# Varying a nanobody against a DUF2280 protein

The target is a DUF2280 domain-containing protein from Sphingomonadaceae.

Target sequence: MAELSNDAKLAIVQGLARFSTPAEVVVMVKDEFGIETTVQQVRTYNPDHPKFEAGEKWRTIFQAVRKAYLEDISAIPIASQAFRLNALQKNYD

Starting nanobody, numbered sequentially: QVQLQESGGGLVQPGGSLRLSCAASGLIGGILFIGWFRQAPGKEREFVAMIYWRGGSTDYADSVKGRFTISRDNGKNTVYLQMDSLKPEDTAVYYCAALARRAGSSNPFLFSLSWGQGTQVTVSS

Here is the predicted structure of the unmutated complex.
Amino acid sequence: MAELSNDAKLAIVQGLARFSTPAEVVVMVKDEFGIETTVQQVRTYNPDHPKFEAGEKWRTIFQAVRKAYLEDISAIPIASQAFRLNALQKNYD
Amino acid sequence: QVQLQESGGGLVQPGGSLRLSCAASGLIGGILFIGWFRQAPGKEREFVAMIYWRGGSTDYADSVKGRFTISRDNGKNTVYLQMDSLKPEDTAVYYCAALARRAGSSNPFLFSLSWGQGTQVTVSS
């Protein structure tokens, strides 16, 4: 298969790390890069999925993006649960 | 885009210390983290340490915990890797990497990874 660019691989990894579904990642990659991917291909970049095969570099980047994302949303004021849910929903887009 | 410039590499004896610097410039808004990776001859590039921009928390590879300390300069966009108790197996080219918001994208949550040119660290008796 044609090798995805490092920018496309990174986009896949960061979308999954921020809790986008594989189907949402497929759409985002097409919109940003003009590249067709599949749900099966995208899943190989998720370290928590049995079909992960992207490699340790991408596992590290995935984990870093997820930690940064979770730290960002935990800094949102607790008095606004609607604000926190909105931020999570927006990041799934 | 973020541009990264490493410095501070060199030759040191086992048990010695070095301090690497990574100066970030260009479009530095939206940095999520800056970290260090290393690549020894014939091996794949591996994670060493990173510092998260917002909270300042840090992560380290198991092989360097207790010996290496990553930190950042409050007044500059510079990240440091203090490397103590160096061993021959720490010999590698050390690369700085930054994950930051992608320039030119309409998606504000899309990030890109920038790499520095690398700095050689050699630990030999």
């Amino acid at each position: 298969m044609a090798e995805l660019s490092n920018d496309a691989k990174l986009a896949i990894v960061q979308g999954l790390a921020r809790f986008s579904t594989p189907a949402e990642v497929v759409v985002m990659v097409k919109d940003e890069f003009g590249i067709e991917t599949t749900v099966q291909q995208v899943r190989t970049y998720n370290p928590d999925h049995p079909k992960f095969e992207a490699g340790e570099k991408w596992r590290t980047i995935f984990q870093a993006v997820r930690k940064a994302y979770l730290e960002d949303i935990s800094a949102i004021p607790i008095a606004s649960q609607a604000f926190r849910l909105n931020a999570l929903q927006k990041n799934y887009d | 885009q973020v541009q990264l410039q490493e410095s501070g590499g060199g030759l040191v004896q086992p048990g010695g210390s070095l301090r690497l610097s990574c100066a970030a410039s260009g479009l530095i808004g939206g940095i999520l983290f800056i970290g260090w990776f290393r690549q020894a001859p014939g091996k794949e590039r591996e994670f060493v340490a990173m510092i998260y921009w917002r909270g300042g928390s840090t992560d380290y590879a198991d092989s360097v915990k207790g010996r290496f300390t990553i930190s950042r300069d409050n007044g500059k966009n510079t990240v440091y890797l203090q490397m103590d108790s160096l061993k021959p197996e720490d010999t590698a080219v050390y690369y700085c990497a930054a994950l930051a918001r992608r320039a030119g994208s309409s998606n504000p949550f899309l990030f890109s990874l920038s790499w520095g040119q690398g700095t050689q660290v050699t630990v030999s008796s």

All structures and binding effects here are computed rather than measured, and may be mistaken.

## 1. What does F111Y do?

Phe111, in the binder's CDR3, packs against target Gln14 and hydrogen-bonds to it through the backbone.

Result: The swap is computed to be about neutral, so the starting design remains the reference, the best so far. Tyr111 keeps both contacts, and its hydroxyl appears to add little.

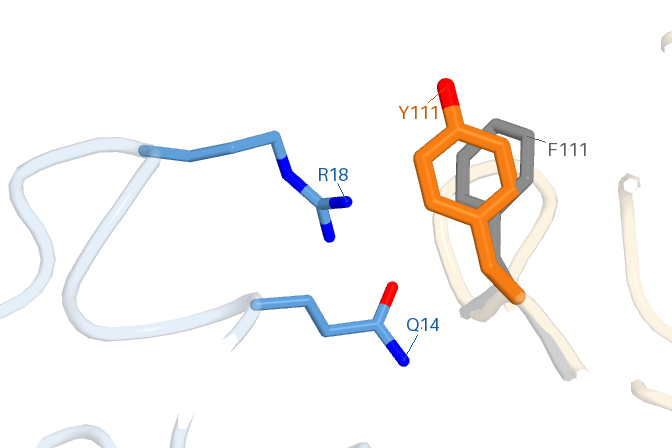
F111Y near target Gln14 and Arg18, with the old side chain gray, the new one orange and target residues blue. In every panel, a dashed line is a polar contact in that particular model; the text goes by what most predictions agree on, which may be fewer bonds.

## 2. How does L99Q fare?

Leu99, in CDR3, rests against target Leu10.

Result: This variant is computed to be strongly unfavorable and is dropped. No reliable binding pose emerges, probably because a polar amide suits this hydrophobic contact poorly.

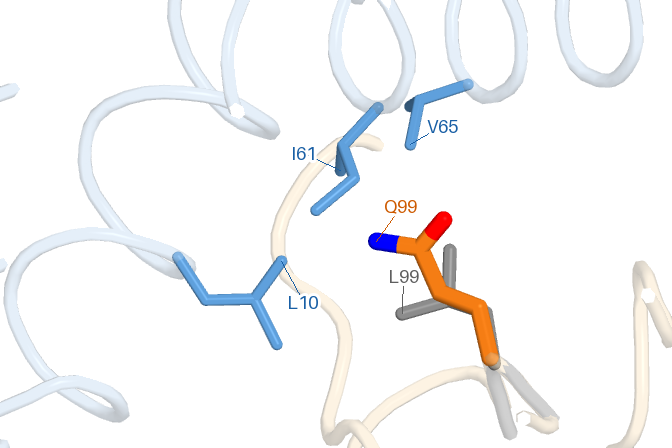
L99Q, overlaid on the reference pose, near target Leu10, Ile61 and Val65.

## 3. What happens with I28T and Y52F?

Ile28, in CDR1, has no consistent target contact. Tyr52, in CDR2, lies across target Ala64, Lys67 and Ala68.

Result: The pair is computed to be favorable and becomes the reference. Thr28 also lacks steady contact, while Phe52 packs against Ala64 and Lys67. This largely nonpolar patch may have no use for a hydroxyl, but neither swap can be credited alone.

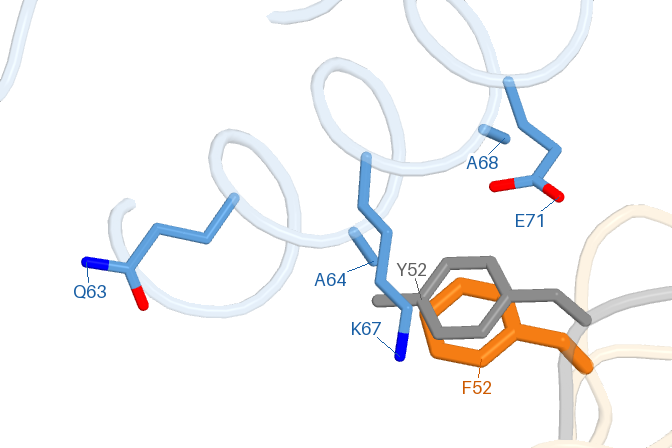
Y52F near target Ala64, Lys67 and Ala68.

## 4. What do N107S and L110F do together?

In CDR3, Asn107 grazes target Met28 and Glu32, while Leu110 packs against target Ala11, Gln14 and Glu32.

Result: Computed to be unfavorable, the pair is set aside. Ser107 makes no steady contact, and Phe110 sits against Met28 and Glu32. Binder Arg102 loses target Asp7 and Phe33, and binder Ser105 loses its hydrogen bond to Glu32, suggesting that one or both swaps shift the loop.

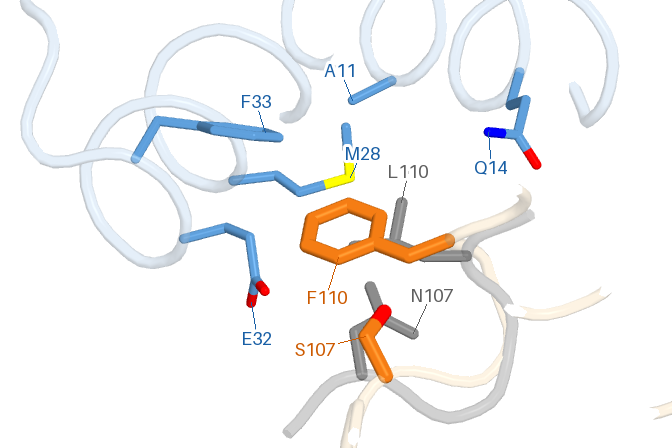
L110F and N107S near target Ala11, Gln14, Met28 and Glu32.

## 5. What is the effect of L32V?

Leu32, in CDR1, leans on target Val65 and Ala68.

Result: The swap is computed to be favorable and joins the reference. Val32 only brushes Ala68, but binder Phe111 now reaches Val65, and binder Asn107 and Phe109 gain hydrogen bonds to target Glu32 and Gln14, respectively. The Arg102 and Ser105 contacts lost in the previous variant disappear here too, so they seem dispensable. The smaller side chain may let CDR3 settle differently.

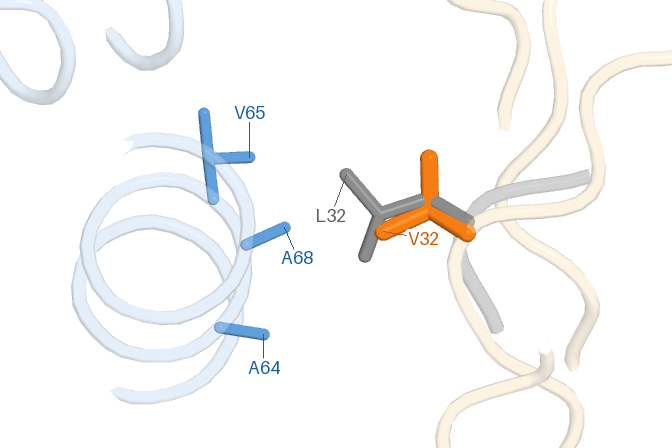
L32V near target Ala64, Val65 and Ala68.

## 6. How does F109V compare?

Phe109, in CDR3, makes backbone hydrogen bonds to target Gln14 and Arg18.

Result: The change is computed to be unfavorable and is not kept. Val109 retains the Gln14 bond but only packs against Arg18. A side chain branched so close to the backbone may alter the loop's geometry.

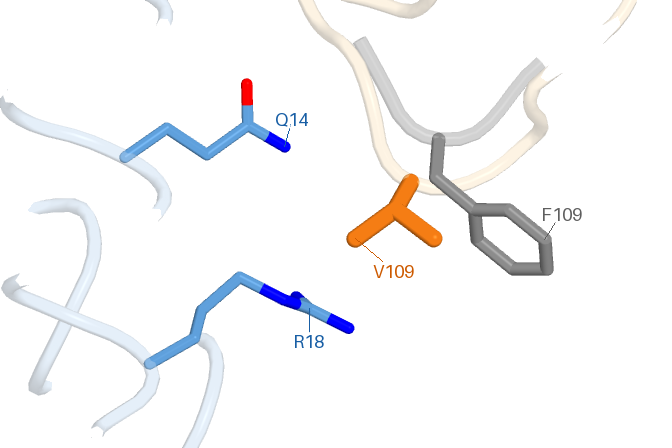
F109V near target Gln14 and Arg18.

## 7. What does F52L change?

In the current reference, binder Phe52 covers target Ala64, Lys67 and Ala68.

Result: Leucine is computed to be unfavorable, so Phe52 stays. Leu52 misses Ala68, and CDR3 loses contacts with target Arg18, Ile61 and Val65. A flat ring probably spans this helix face better.

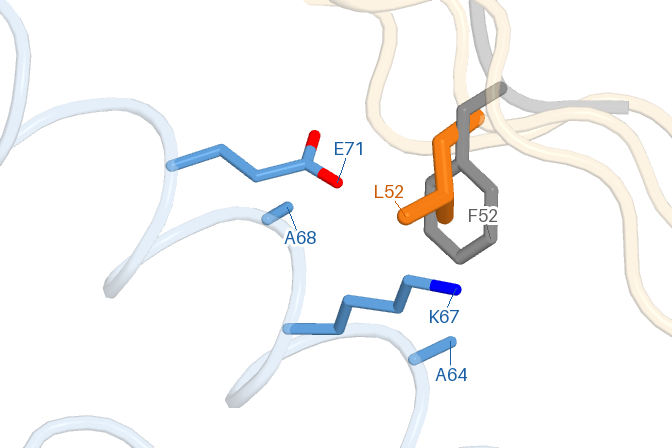
F52L near target Ala64, Lys67 and Ala68.

## 8. What happens with L99D?

Aspartate replaces the binder leucine that touches target Leu10.

Result: The variant is discarded, computed to be highly unfavorable. It has no dependable pose, likely because taking a charge out of water and setting it against leucine is costly.

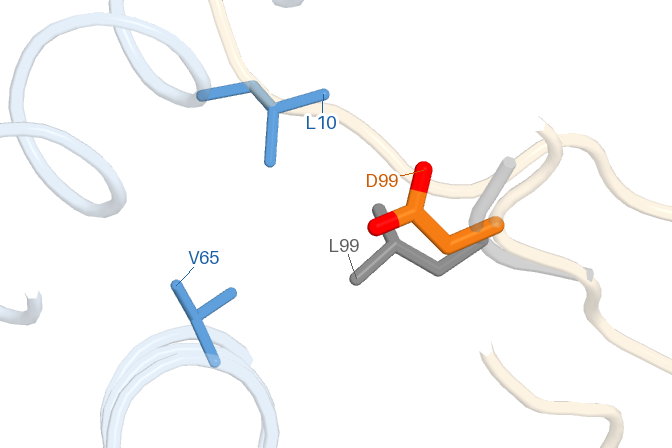
L99D, overlaid on the reference pose, near target Leu10 and Val65.

## 9. How do F52R and S57Y fare?

In CDR2, Phe52 lies on target Ala64, Lys67 and Ala68, while Ser57 lightly touches target Lys67 and Glu71.

Result: Together they are computed to be strongly unfavorable and are dropped. The pose becomes uncertain. Arginine might repel Lys67, or tyrosine might crowd the site, and this variant cannot separate the two.

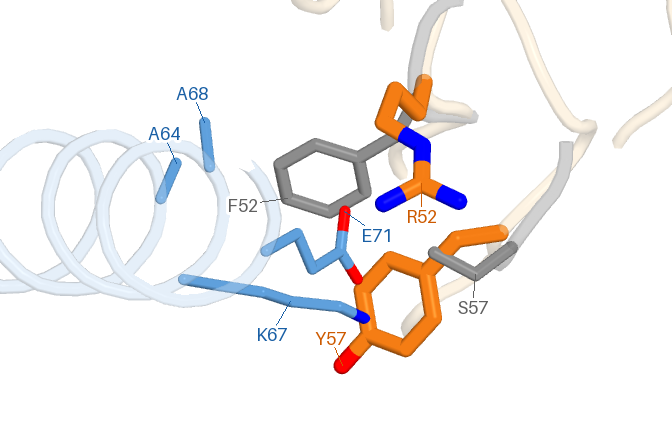
F52R and S57Y, overlaid on the reference pose, near target Ala64, Lys67, Ala68 and Glu71.

## 10. What does M50V do?

Met50, in CDR2, packs against target Ala64.

Result: This swap is computed to be very unfavorable, and Met50 remains. No convincing pose is found. Valine is hydrophobic too, but may be too short to reach the small alanine.

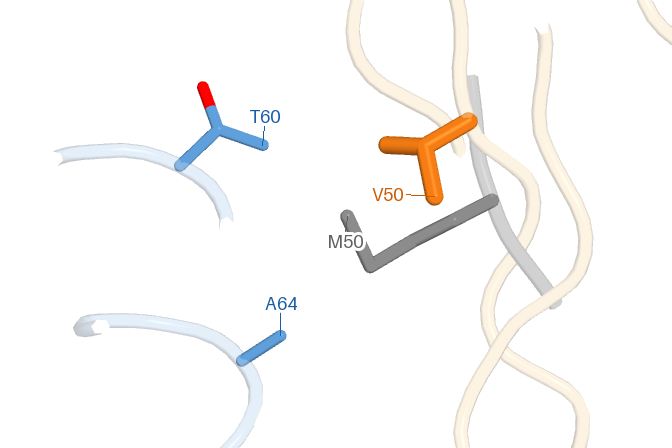
M50V near target Thr60 and Ala64.

## 11. What is the effect of F111L?

Binder Phe111 now touches target Gln14, Arg18 and Val65, and keeps its backbone bond to Gln14.

Result: Computed to be favorable, leucine enters the reference. Leu111 retains only the Gln14 contacts, while binder Arg102 packs against target Asp7 and regains their salt bridge. Less bulk may allow that loop arrangement.

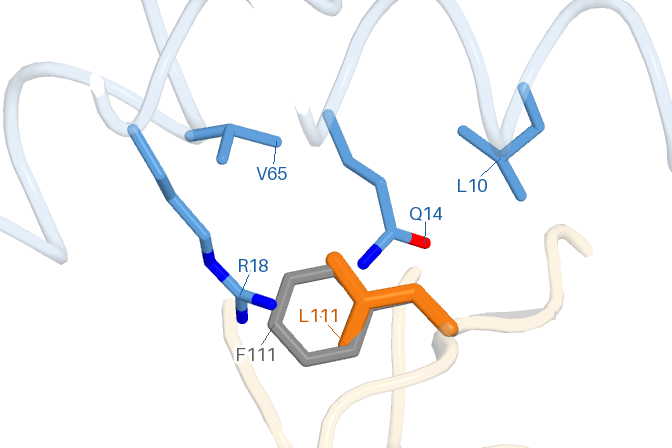
F111L near target Gln14, Arg18 and Val65.

## 12. How does F52G compare?

Glycine removes the binder side chain covering target Ala64, Lys67 and Ala68.

Result: The effect is computed to be severely unfavorable, leaving the reference unchanged. No reliable pose remains, presumably because the packing is gone and CDR2 is more flexible.

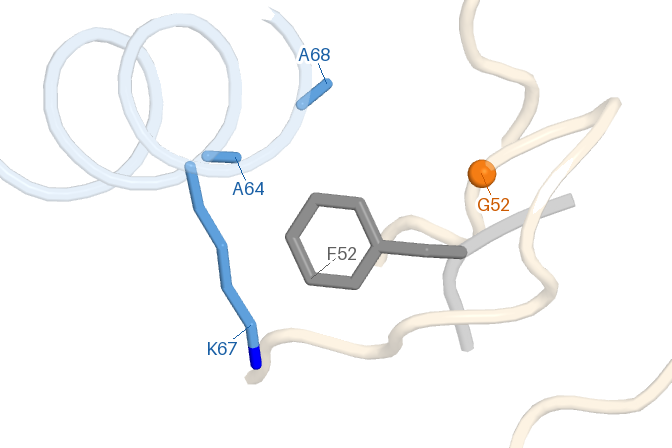
F52G near target Ala64, Lys67 and Ala68.

## 13. What happens with R54N and L111H?

Arg54, in CDR2, forms a salt bridge with target Asp72. Binder Leu111 packs against target Gln14 and bonds to it through the backbone.

Result: The combination is computed to be strongly unfavorable and is dropped. Asn54 hydrogen-bonds to Asp72, and His111 adds hydrogen bonds to target Gln14 and Arg18. However, binder Asn107 loses target Glu32, and binder Arg102 stops packing against target Asp7. The new bonds may not repay these losses and the missing salt bridge, though each swap's share is unknown.

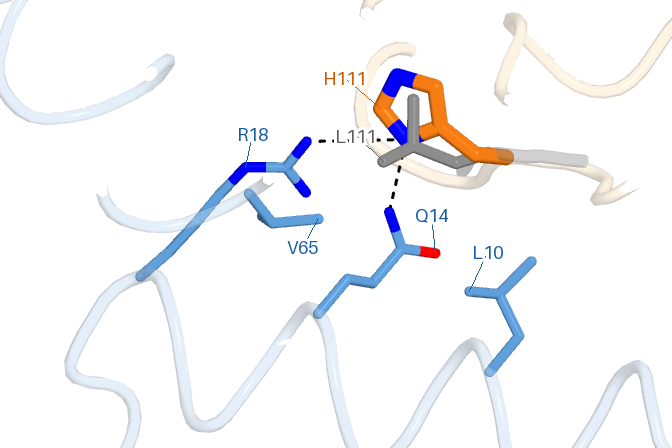
L111H near target Leu10, Gln14, Arg18 and Val65.

## 14. How does L99M fare?

Binder Leu99, still against target Leu10, becomes a longer hydrophobic residue.

Result: Methionine is computed to be unfavorable, though less so than glutamine or aspartate, and Leu99 stays. Met99 touches target Leu10 and Val65, while binder Phe33 loses target Ile61. The site seems sensitive to shape as well as polarity.

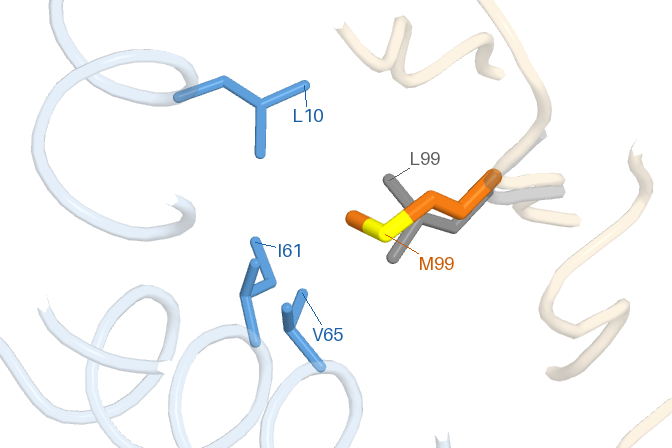
L99M near target Leu10, Ile61 and Val65.

## 15. What do F33Q and R102G do together?

Phe33, in CDR1, packs against target Ile61 and Ala64. Arg102, in CDR3, forms a salt bridge with target Asp7.

Result: This variant is computed to be highly unfavorable and is set aside. Its pose is uncertain. Losing the hydrophobic ring, the charged partner or both could be responsible.

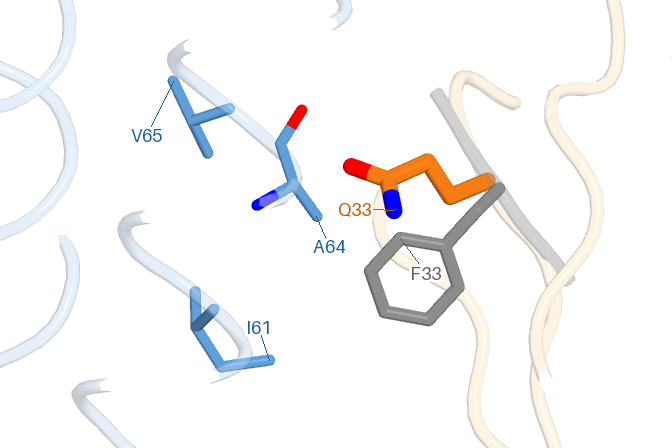
F33Q, overlaid on the reference pose, near target Ile61, Ala64 and Val65.

## 16. What is the effect of F52P and L110D?

Binder Phe52 spans target Ala64, Lys67 and Ala68, and binder Leu110 rests against target Glu32.

Result: Both swaps are discarded, as the pair is computed to be very unfavorable. No dependable pose emerges. Proline could distort CDR2, and aspartate could repel Glu32, but neither is tested alone.

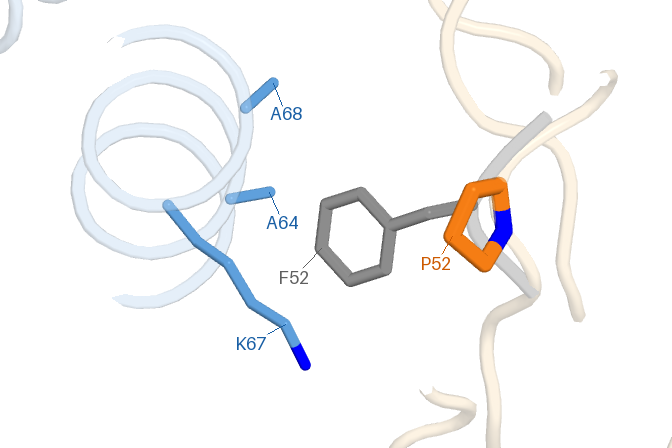
F52P, overlaid on the reference pose, near target Ala64, Lys67 and Ala68.

## 17. What does L110K change?

Lysine replaces the binder leucine packed against target Glu32.

Result: The swap is computed to be unfavorable and is not kept. Lys110 and binder Arg102 both form salt bridges with Glu32, but binder Phe33, Phe52 and Arg102 lose packing against target Ile61, Ala68 and Asp7, respectively. The charge pairing may pull the binder away from a better fit.

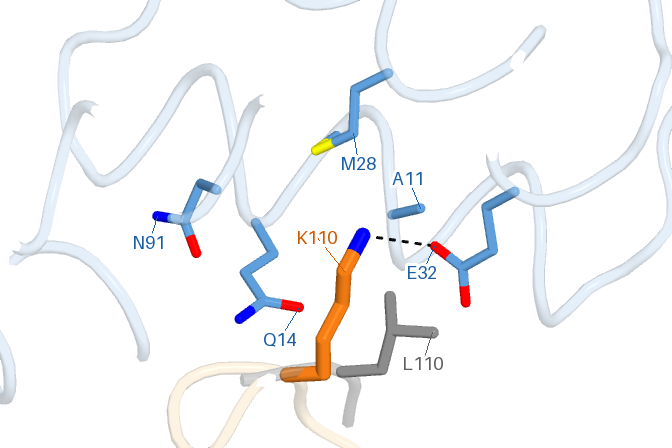
L110K near target Ala11, Gln14, Met28 and Glu32.

## What does this target want from a binder?

The best design is variant 11, carrying I28T, L32V, Y52F and F111L. Together, these swaps are computed to be strongly favorable relative to the start.

Final sequence: QVQLQESGGGLVQPGGSLRLSCAASGLTGGIVFIGWFRQAPGKEREFVAMIFWRGGSTDYADSVKGRFTISRDNGKNTVYLQMDSLKPEDTAVYYCAALARRAGSSNPFLLSLSWGQGTQVTVSS

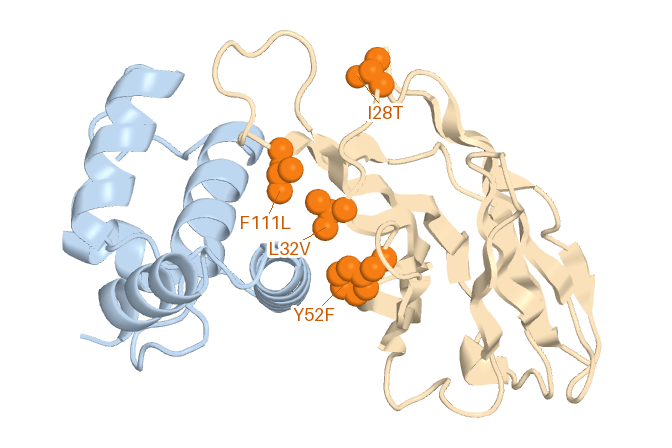
The final complex, with the target pale blue, the binder pale orange and side chains that differ from the start as orange spheres.

The predictions favor well-fitted hydrophobic side chains against the target's helices: leucine at binder position 99 against Leu10, long methionine at 50 against Ala64, and an aromatic ring at 52 across Ala64, Lys67 and Ala68. Binder Phe33, Phe47 and Leu113 extend the packing over target Thr60, Ile61 and Ala64, though none is varied alone. Smaller nonpolar residues are preferred at two binder positions, valine at 32 and leucine at 111.

Polar contacts complete the modelled interface. The backbone of binder Phe109 and Leu111 bonds to target Gln14, with Phe109 also holding Arg18. Binder Asn107 and Leu110 meet target Glu32, while binder Arg54 and Arg102 pair with target Asp72 and Asp7.

The predictions argue against polar or charged residues at binder position 99, smaller side chains at 50, 52 or 109, and lysine at 110. An added hydrogen bond or salt bridge is no assurance of a predicted gain when packing elsewhere is lost.